# Designing a minibinder against ribosome-binding factor A

The target was ribosome-binding factor A from an unclassified Acidobacteriota bacterium.

Target sequence: MGRTGMKKHDKTAHRIADQIRFLISMKLLRSVKDPRLGFITITHVELNADFRVATVYYTKLGDAGTREETAELLEELKGALRKEVGQHLSLRYVPELRFAYDEMLEMSYGQPSPEE

Starting binder: HESKEEKIKRVEEALKEEGEEGRLLAKMIIAFAKEGSKKAIKLGKIELKELKKQVNMKNPEIYTLLEEILNQ

This is the structural model for those sequences.
């Protein structure tokens, strides 16, 4: 009953988040052929403490489609992506998916010049 | 030595013997390397880390070649 199990929960969440990222990435690569989407990349996944919500961070590369169009498509695909996660992971609960654009990645490479 | 394009060709040939997941991720990494921007290279390195973690490639030289392609 000691403290030895507390870090195990964090490692488990990391492992499940990595698996969710992989499954979603593979499903998108297999299924999405819409040229309006550009190149959508899942950068990481964060699970909440009770594993009921997975926040899926993404970015896009290229000029095809807007961020808004990409977000709308991911919302349309949400059910299929959640189903993919549930079919391939042996979890007590299949987490709900929430999509968020990875603004931290964007700030690393798109930092505006002060001269604006 | 061997050009980035020659390494890509070798990876593409080696991928013919690999499973679907390995092929899809490796092709995505190559696409990032061809695009070549700093963002694309970072995304390619993220995907290479994922490939190494999630996919057991039959030909492990593919991991090395992809890393070299991303760093050229």
């Amino acid at each position: 009953m000691g403290r030895t199990g507390m870090k195990k929960h964090d490692k488990t969440a990391h492992r499940i988040a990595d698996q969710i990222r992989f499954l979603i990435s593979m499903k998108l690569l297999r299924s999405v052929k819409d040229p309006r989407l550009g190149f959508i990349t899942i950068t990481h996944v964060e699970l909440n403490a009770d594993f009921r919500v997975a926040t899926v961070y993404y970015t896009k590369l290229g000029d095809a489609g807007t961020r808004e169009e990409t977000a709308e498509l991911l919302e349309e695909l949400k059910g299929a992506l959640r189903k993919e996660v549930g079919q391939h992971l042996s979890l007590r609960y299949v987490p709900e998916l929430r999509f968020a654009y990875d603004e931290m990645l964007e700030m690393s490479y798109g930092q505006p010049s002060p001269e604006e | 030595h061997e050009s980035k394009e020659e390494k890509i060709k070798r990876v593409e040939e080696a991928l013919k013997e690999e499973g679907e997941e390995g092929r899809l991720l490796a092709k995505m990494i190559i696409a990032f390397a061809k695009e070549g921007s700093k963002k694309a290279i970072k995304l390619g390195k993220i995907e290479l880390k994922e490939l190494k973690k999630q996919v057991n490639m039959k030909n492990p030289e593919i991991y090395t070649l992809l890393e070299e392609i991303l760093n050229q």

All structures and binding effects described here were computed, and none was observed experimentally.

## Helix 3, the target's strands and Arg21

The first mutant was A31P+L43F. In the starting binder, Ala31 on helix 2 touched the target's Phe39, and Leu43 on helix 3 rested on target strand residues Thr41 and Thr59. Predicted binding was far weaker, and the complex could not be modelled with confidence. Proline may have distorted the helix, or the phenyl ring may have been too bulky.

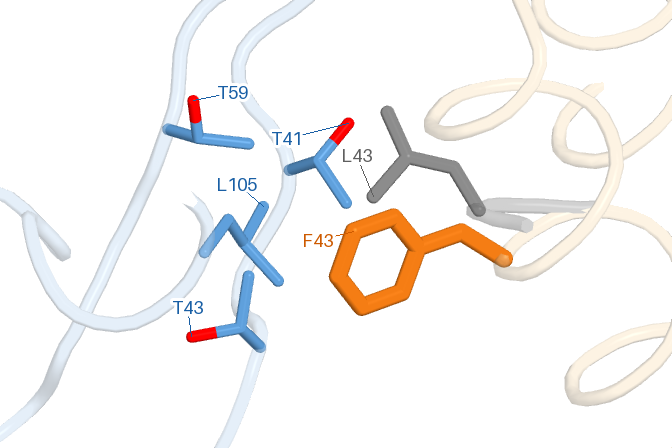
L43F near target Thr41, Thr43, Thr59 and Leu105, with the old side chain gray, the new one orange and target residues blue. Only one of the repeated predictions is pictured each time, with dashes for its possible hydrogen bonds; the text follows the consensus of the predictions, so the two can differ.

K42Y+I46L changed Lys42, which lay against the target's Tyr109, and Ile46, which grazed its Arg21. This mutant outperformed the start in silico and became the parent, the design on which further mutations were made. Tyr42 met target Leu105, while Leu46 found no steady partner. An aromatic ring plausibly suits that hydrophobic patch, but leucine also favors a helix more than isoleucine does, so either could have helped.

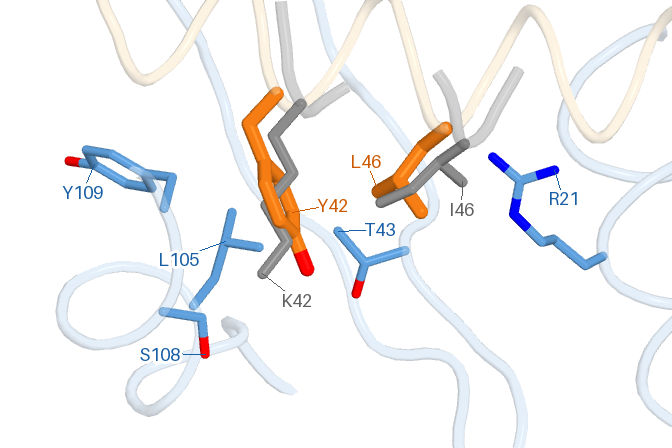
K42Y+I46L with target Arg21, Thr43, Leu105 and Tyr109.

L43N put a polar amide where the binder's leucine met target Thr41 and Thr59. Predicted affinity fell sharply. Asn43 still touched Thr41 and hydrogen-bonded to Thr59, but the binder's Lys39 lost its own bond to that threonine. The new bond apparently could not repay that loss and the reduced hydrophobic packing.

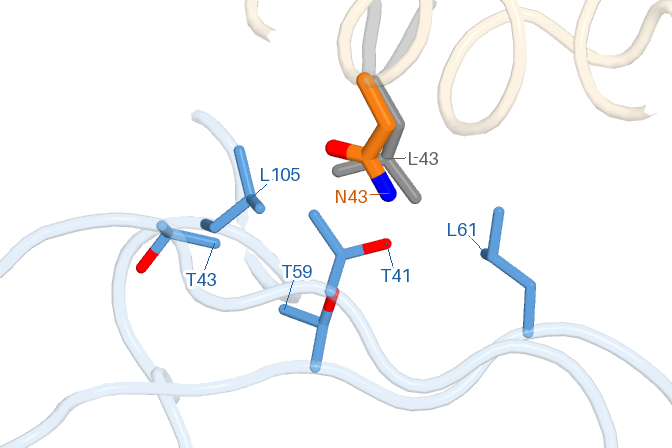
L43N with target Thr41, Thr59 and Leu61.

E47R reversed the charge of Glu47, which formed a salt bridge with the target's Arg21. By the model, the mutant was less likely to bind. Arg47 reached target Thr41 and hydrogen-bonded to the backbone of target Ile42, but repulsion from nearby Arg21 probably outweighed both gains.

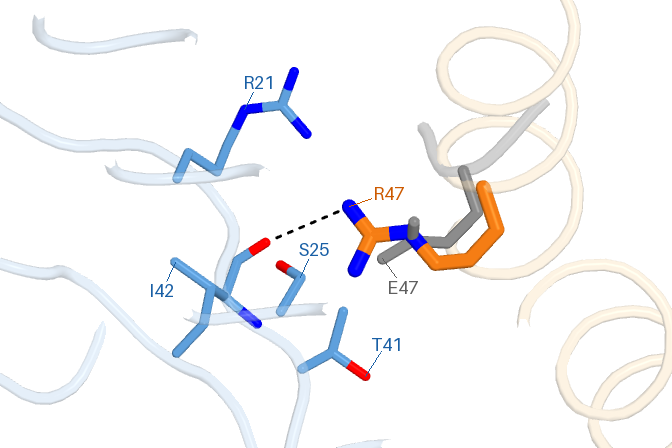
E47R with target Arg21, Thr41 and Ile42.

## Helix 2 and the flanks of helix 3

A31P+Y42I altered the binder's contacts with target Phe39 and Leu105, respectively. It underperformed the parent badly in silico. Pro31 still touched Phe39 and Ile42 met target Tyr109, while the binder's Val55 left target Phe22. Proline, which cannot donate a helical backbone hydrogen bond, was a natural suspect, though the tyrosine had gone too.

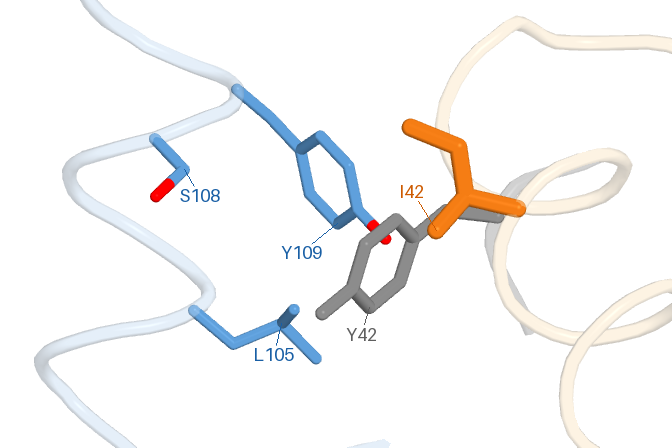
Y42I with target Leu105, Ser108 and Tyr109.

In L24M+E47D, the outgoing leucine had touched target Met26, and the glutamate had paired with target Arg21. Predicted binding was weaker. Met24 extended to target Leu29 and Arg30 as well, and Asp47 kept the salt bridge, so the contacts offered no clear explanation.

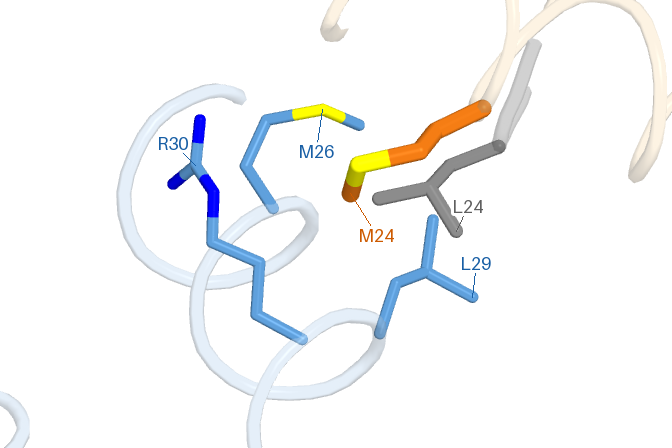
L24M with target Met26, Leu29 and Arg30.

K38R+K53L replaced two binder lysines: Lys38 brushed the target's Tyr109, and Lys53 formed a salt bridge with its Asp18. Predicted affinity hardly moved, and the parent was kept. Arg38 settled against Tyr109 and the binder's Lys39 gained target Leu105, while Leu53 had no lasting contact. Either the bridge mattered little or the gains offset its loss.

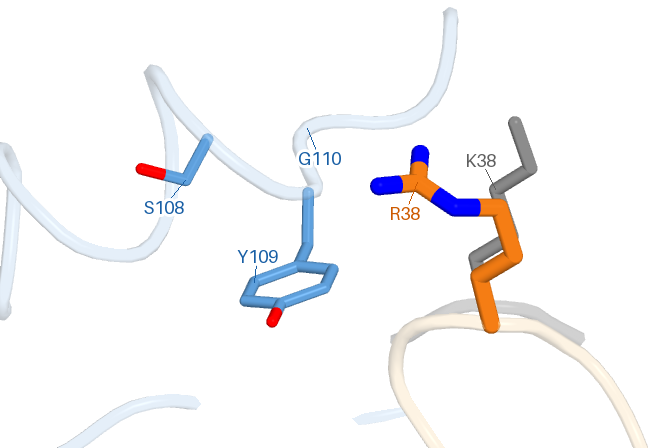
K38R with target Ser108, Tyr109 and Gly110.

Q54L swapped the binder glutamine lying against target Phe22 for leucine. The model rated binding less likely. Leu54 reached only the same ring, and the binder's Glu50 lost contact with it, so the added hydrophobicity seemed to disturb a neighbor without finding new surface.

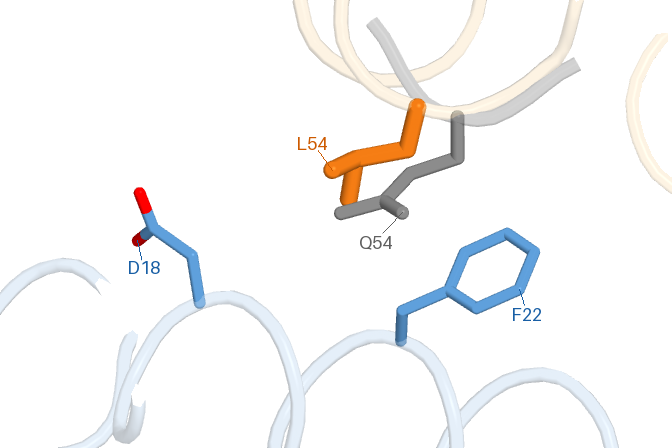
Q54L with target Asp18 and Phe22.

## Lys39 and the ends of helix 2

K39Q+L43T changed the binder leucine over target Thr41 and Thr59 together with the well-connected Lys39. That lysine hydrogen-bonded to the target's Thr59, Tyr101 and Lys60 backbone, formed a salt bridge with Glu106, and lay along Leu61 and Tyr109. Predicted binding was much weaker. Gln39 bonded to Thr59 and Tyr109 but lost the salt bridge and the bonds to Tyr101 and Lys60. Thr43 of the binder reached only target Thr41, and its Glu35 left target Leu61. Either shortened side chain could have been responsible.

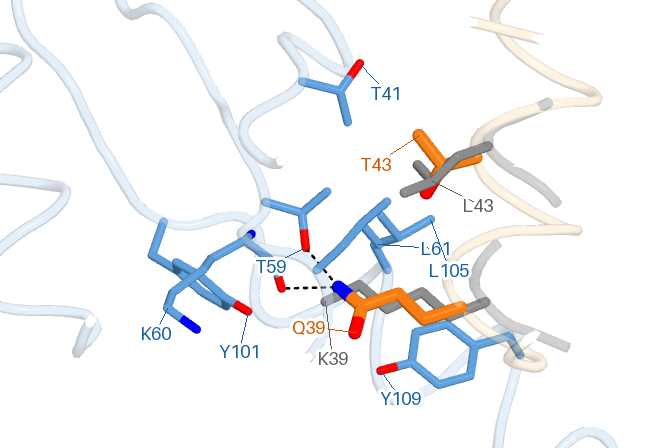
K39Q+L43T with target Thr41, Thr59, Lys60, Leu61, Tyr101 and Tyr109.

E21D+E35F altered both ends of helix 2. Glu21 had touched target Phe22 and Met26 and paired with Arg30, while Glu35 had touched target Leu61. The mutant matched the parent in silico and was not adopted. Asp21 gave up Phe22 but kept the salt bridge, and Phe35 covered target Leu61 and Gly62. Retaining the charge may have made the shorter acid tolerable.

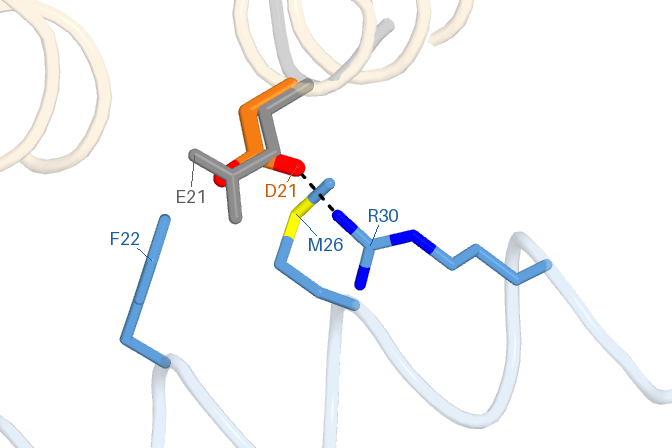
E21D with target Phe22, Met26 and Arg30.

E21F+E35W put aromatics in place of those same two glutamates. Predicted affinity was far lower. Phe21 still touched target Phe22 and Met26 but could not pair with Arg30. Trp35 spread over target Phe39, Leu61 and Gly62, and the binder's Leu43 gained Leu61. The missing salt bridge was a plausible cause, although the bulk of tryptophan could not be excluded.

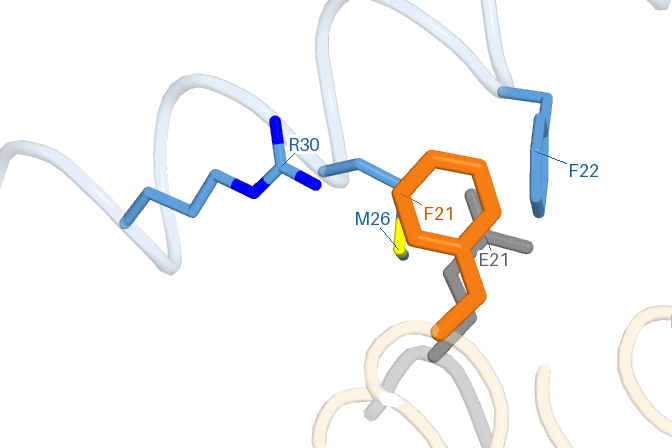
E21F with target Phe22, Met26 and Arg30.

K39I+Q54S removed the lysine bonded to target Thr59, Lys60, Tyr101 and Glu106, along with the glutamine on target Phe22. It underperformed in silico. Ile39 made only nonpolar contacts, with target Leu61, Leu105 and Tyr109, and Ser54 stayed on Phe22. Contacts shifted elsewhere too, with binder Glu35 and Ala40 leaving Leu61 as Leu43 reached it. Hydrophobic packing probably could not replace the lysine's polar network, though the serine may have shared the blame.

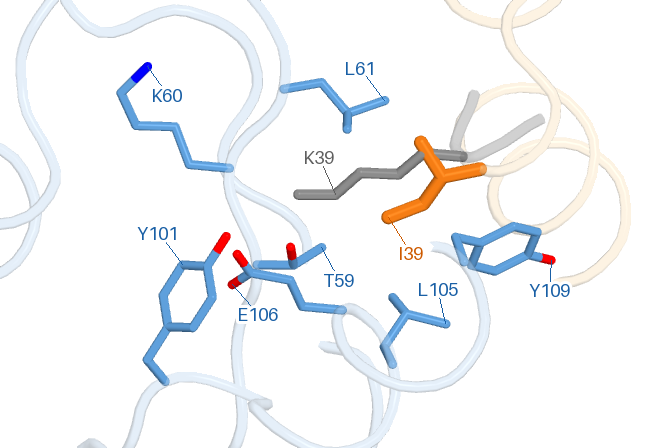
K39I with target Thr59, Lys60, Leu61, Tyr101, Glu106 and Tyr109.

E35L changed only the binder glutamate beside target Leu61. Predicted binding was essentially unchanged, and the parent stayed. Leu35 touched target Phe39 as well as Leu61, suggesting that extra hydrophobic contact here was worth little.

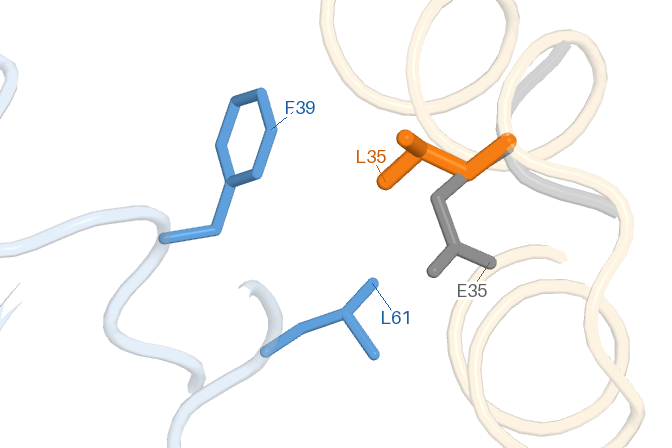
E35L with target Phe39 and Leu61.

## Around the target's Phe22

L24V+E50I replaced Leu24, on target Met26, and Glu50, which lay against target Arg21 and Phe22 and formed a salt bridge with the arginine. By the model, this mutant was far less likely to bind. Val24 touched target Met26 and Leu29, and Ile50 kept both neighbors without the bridge. Besides the lost charge, both new residues were beta-branched, a shape that helices accommodate poorly.

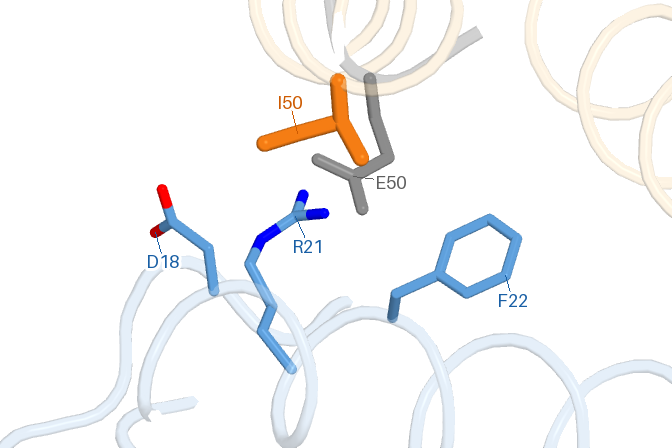
E50I with target Asp18, Arg21 and Phe22.

E50L exchanged that same bridging glutamate for leucine, with no other mutation. Predicted affinity rose, and this became the parent. Leu50 lay against target Arg21 and Phe22, where a nonpolar side chain presumably suited the ring and the arginine's aliphatic stem. The salt bridge was therefore dispensable, which pointed to isoleucine's shape or to Val24 as the previous mutant's problem.

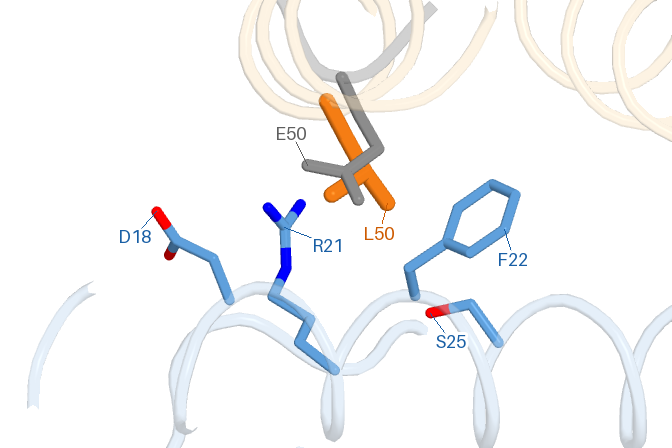
E50L with target Asp18, Arg21, Phe22 and Ser25.

F32L+Q54F changed Phe32, which rested on target Phe39 and Leu61, and Gln54, on target Phe22. Predicted binding was stronger, and the pair was carried forward. Leu32 only skimmed Leu61, but Phe54 spanned target Asp18, Gln19 and Phe22. The binder's Lys39 and Leu43 gained target Leu105 and Leu61, respectively, while its Glu35 lost Leu61. The ring may have covered surface that leucine at 54 had missed, or the smaller Leu32 may have let helix 3 settle.

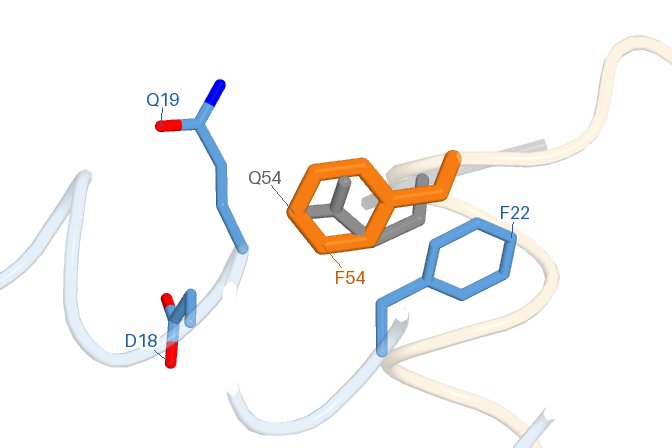
Q54F with target Asp18, Gln19 and Phe22.

## Leu43 over the strands

L43F+E47D was made on this parent, in which Leu43 touched target Thr41, Thr59 and Leu61, and Glu47 only grazed target Arg21, Ser25, Thr41 and Ile42. Predicted affinity dropped steeply. Phe43 added target Leu105 and Asp47 just brushed Thr41, but the binder's Lys39 lost both its hydrogen bond and its packing with Thr59, hinting at crowding.

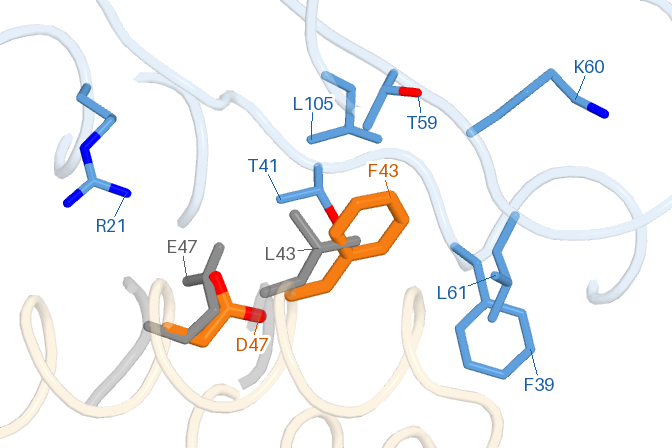
L43F+E47D with target Arg21, Thr41, Thr59, Leu61 and Leu105.

L43F alone replaced that same leucine and left Glu47 intact. The mutant fell far below the parent in silico. Phe43 again added target Leu105, and binder Leu32 gained target Phe39. However, Lys39 no longer lay against target Thr59 or Leu105, and the backbone of binder Leu46 lost a hydrogen bond to target Arg21. The ring was enough to cause a large predicted loss, probably by displacing its neighbors.

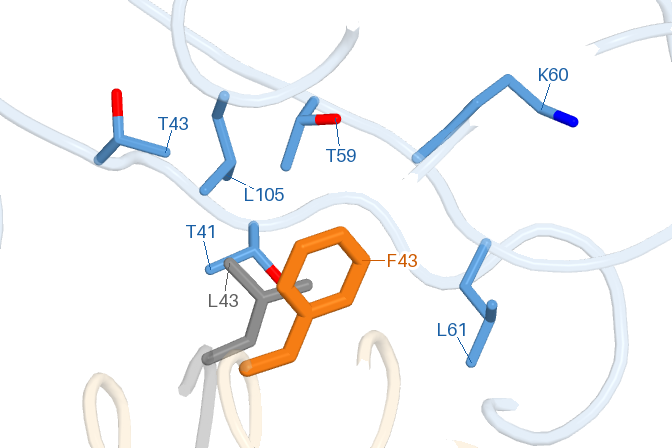
L43F with target Thr41, Thr59, Leu61 and Leu105.

## What the target wants

The best design carried F32L+K42Y+I46L+E50L+Q54F, and its predicted binding was far stronger than the start's, with a confidently modelled interface.

Final binder: HESKEEKIKRVEEALKEEGEEGRLLAKMIIALAKEGSKKAIYLGKLELKLLKKFVNMKNPEIYTLLEEILNQ

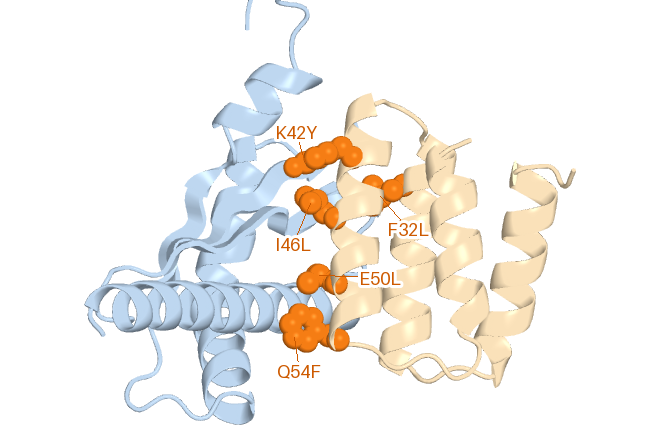
The final complex, with the target pale blue, the binder pale orange and the mutated side chains as orange spheres.

On binder helix 3, the predictions favor leucine at 43 over the target's strands, since both a polar and a bulkier replacement did badly on their own. They also favor lysine at 39, bonded to target Thr59, the Lys60 backbone and Glu106, although it was only replaced in double mutants. Around target Phe22 they favor leucine at 50 and, less certainly, phenylalanine at 54. Tyr42, on target Leu105 and Tyr109, and the leucines at 32 and 46 arrived in pairs, so their separate value was unresolved.

On helix 2, Leu24, Leu25 and Met28 covered the target's Met26 and Leu29 patch, with Glu20 and Glu21 pairing with its Arg30. Of these, only 21 and 24 were varied, and the results lean toward an acid and a leucine, respectively. Position 35 looked permissive of leucine or phenylalanine, and 38 and 53 tolerated a joint change.

The predictions argue against arginine at 47 beside target Arg21, leucine at 54 and, with less certainty, proline or beta-branched substitutions in the helices. Above all, they disfavor a new contact that comes at the expense of a neighboring residue's hold on the target.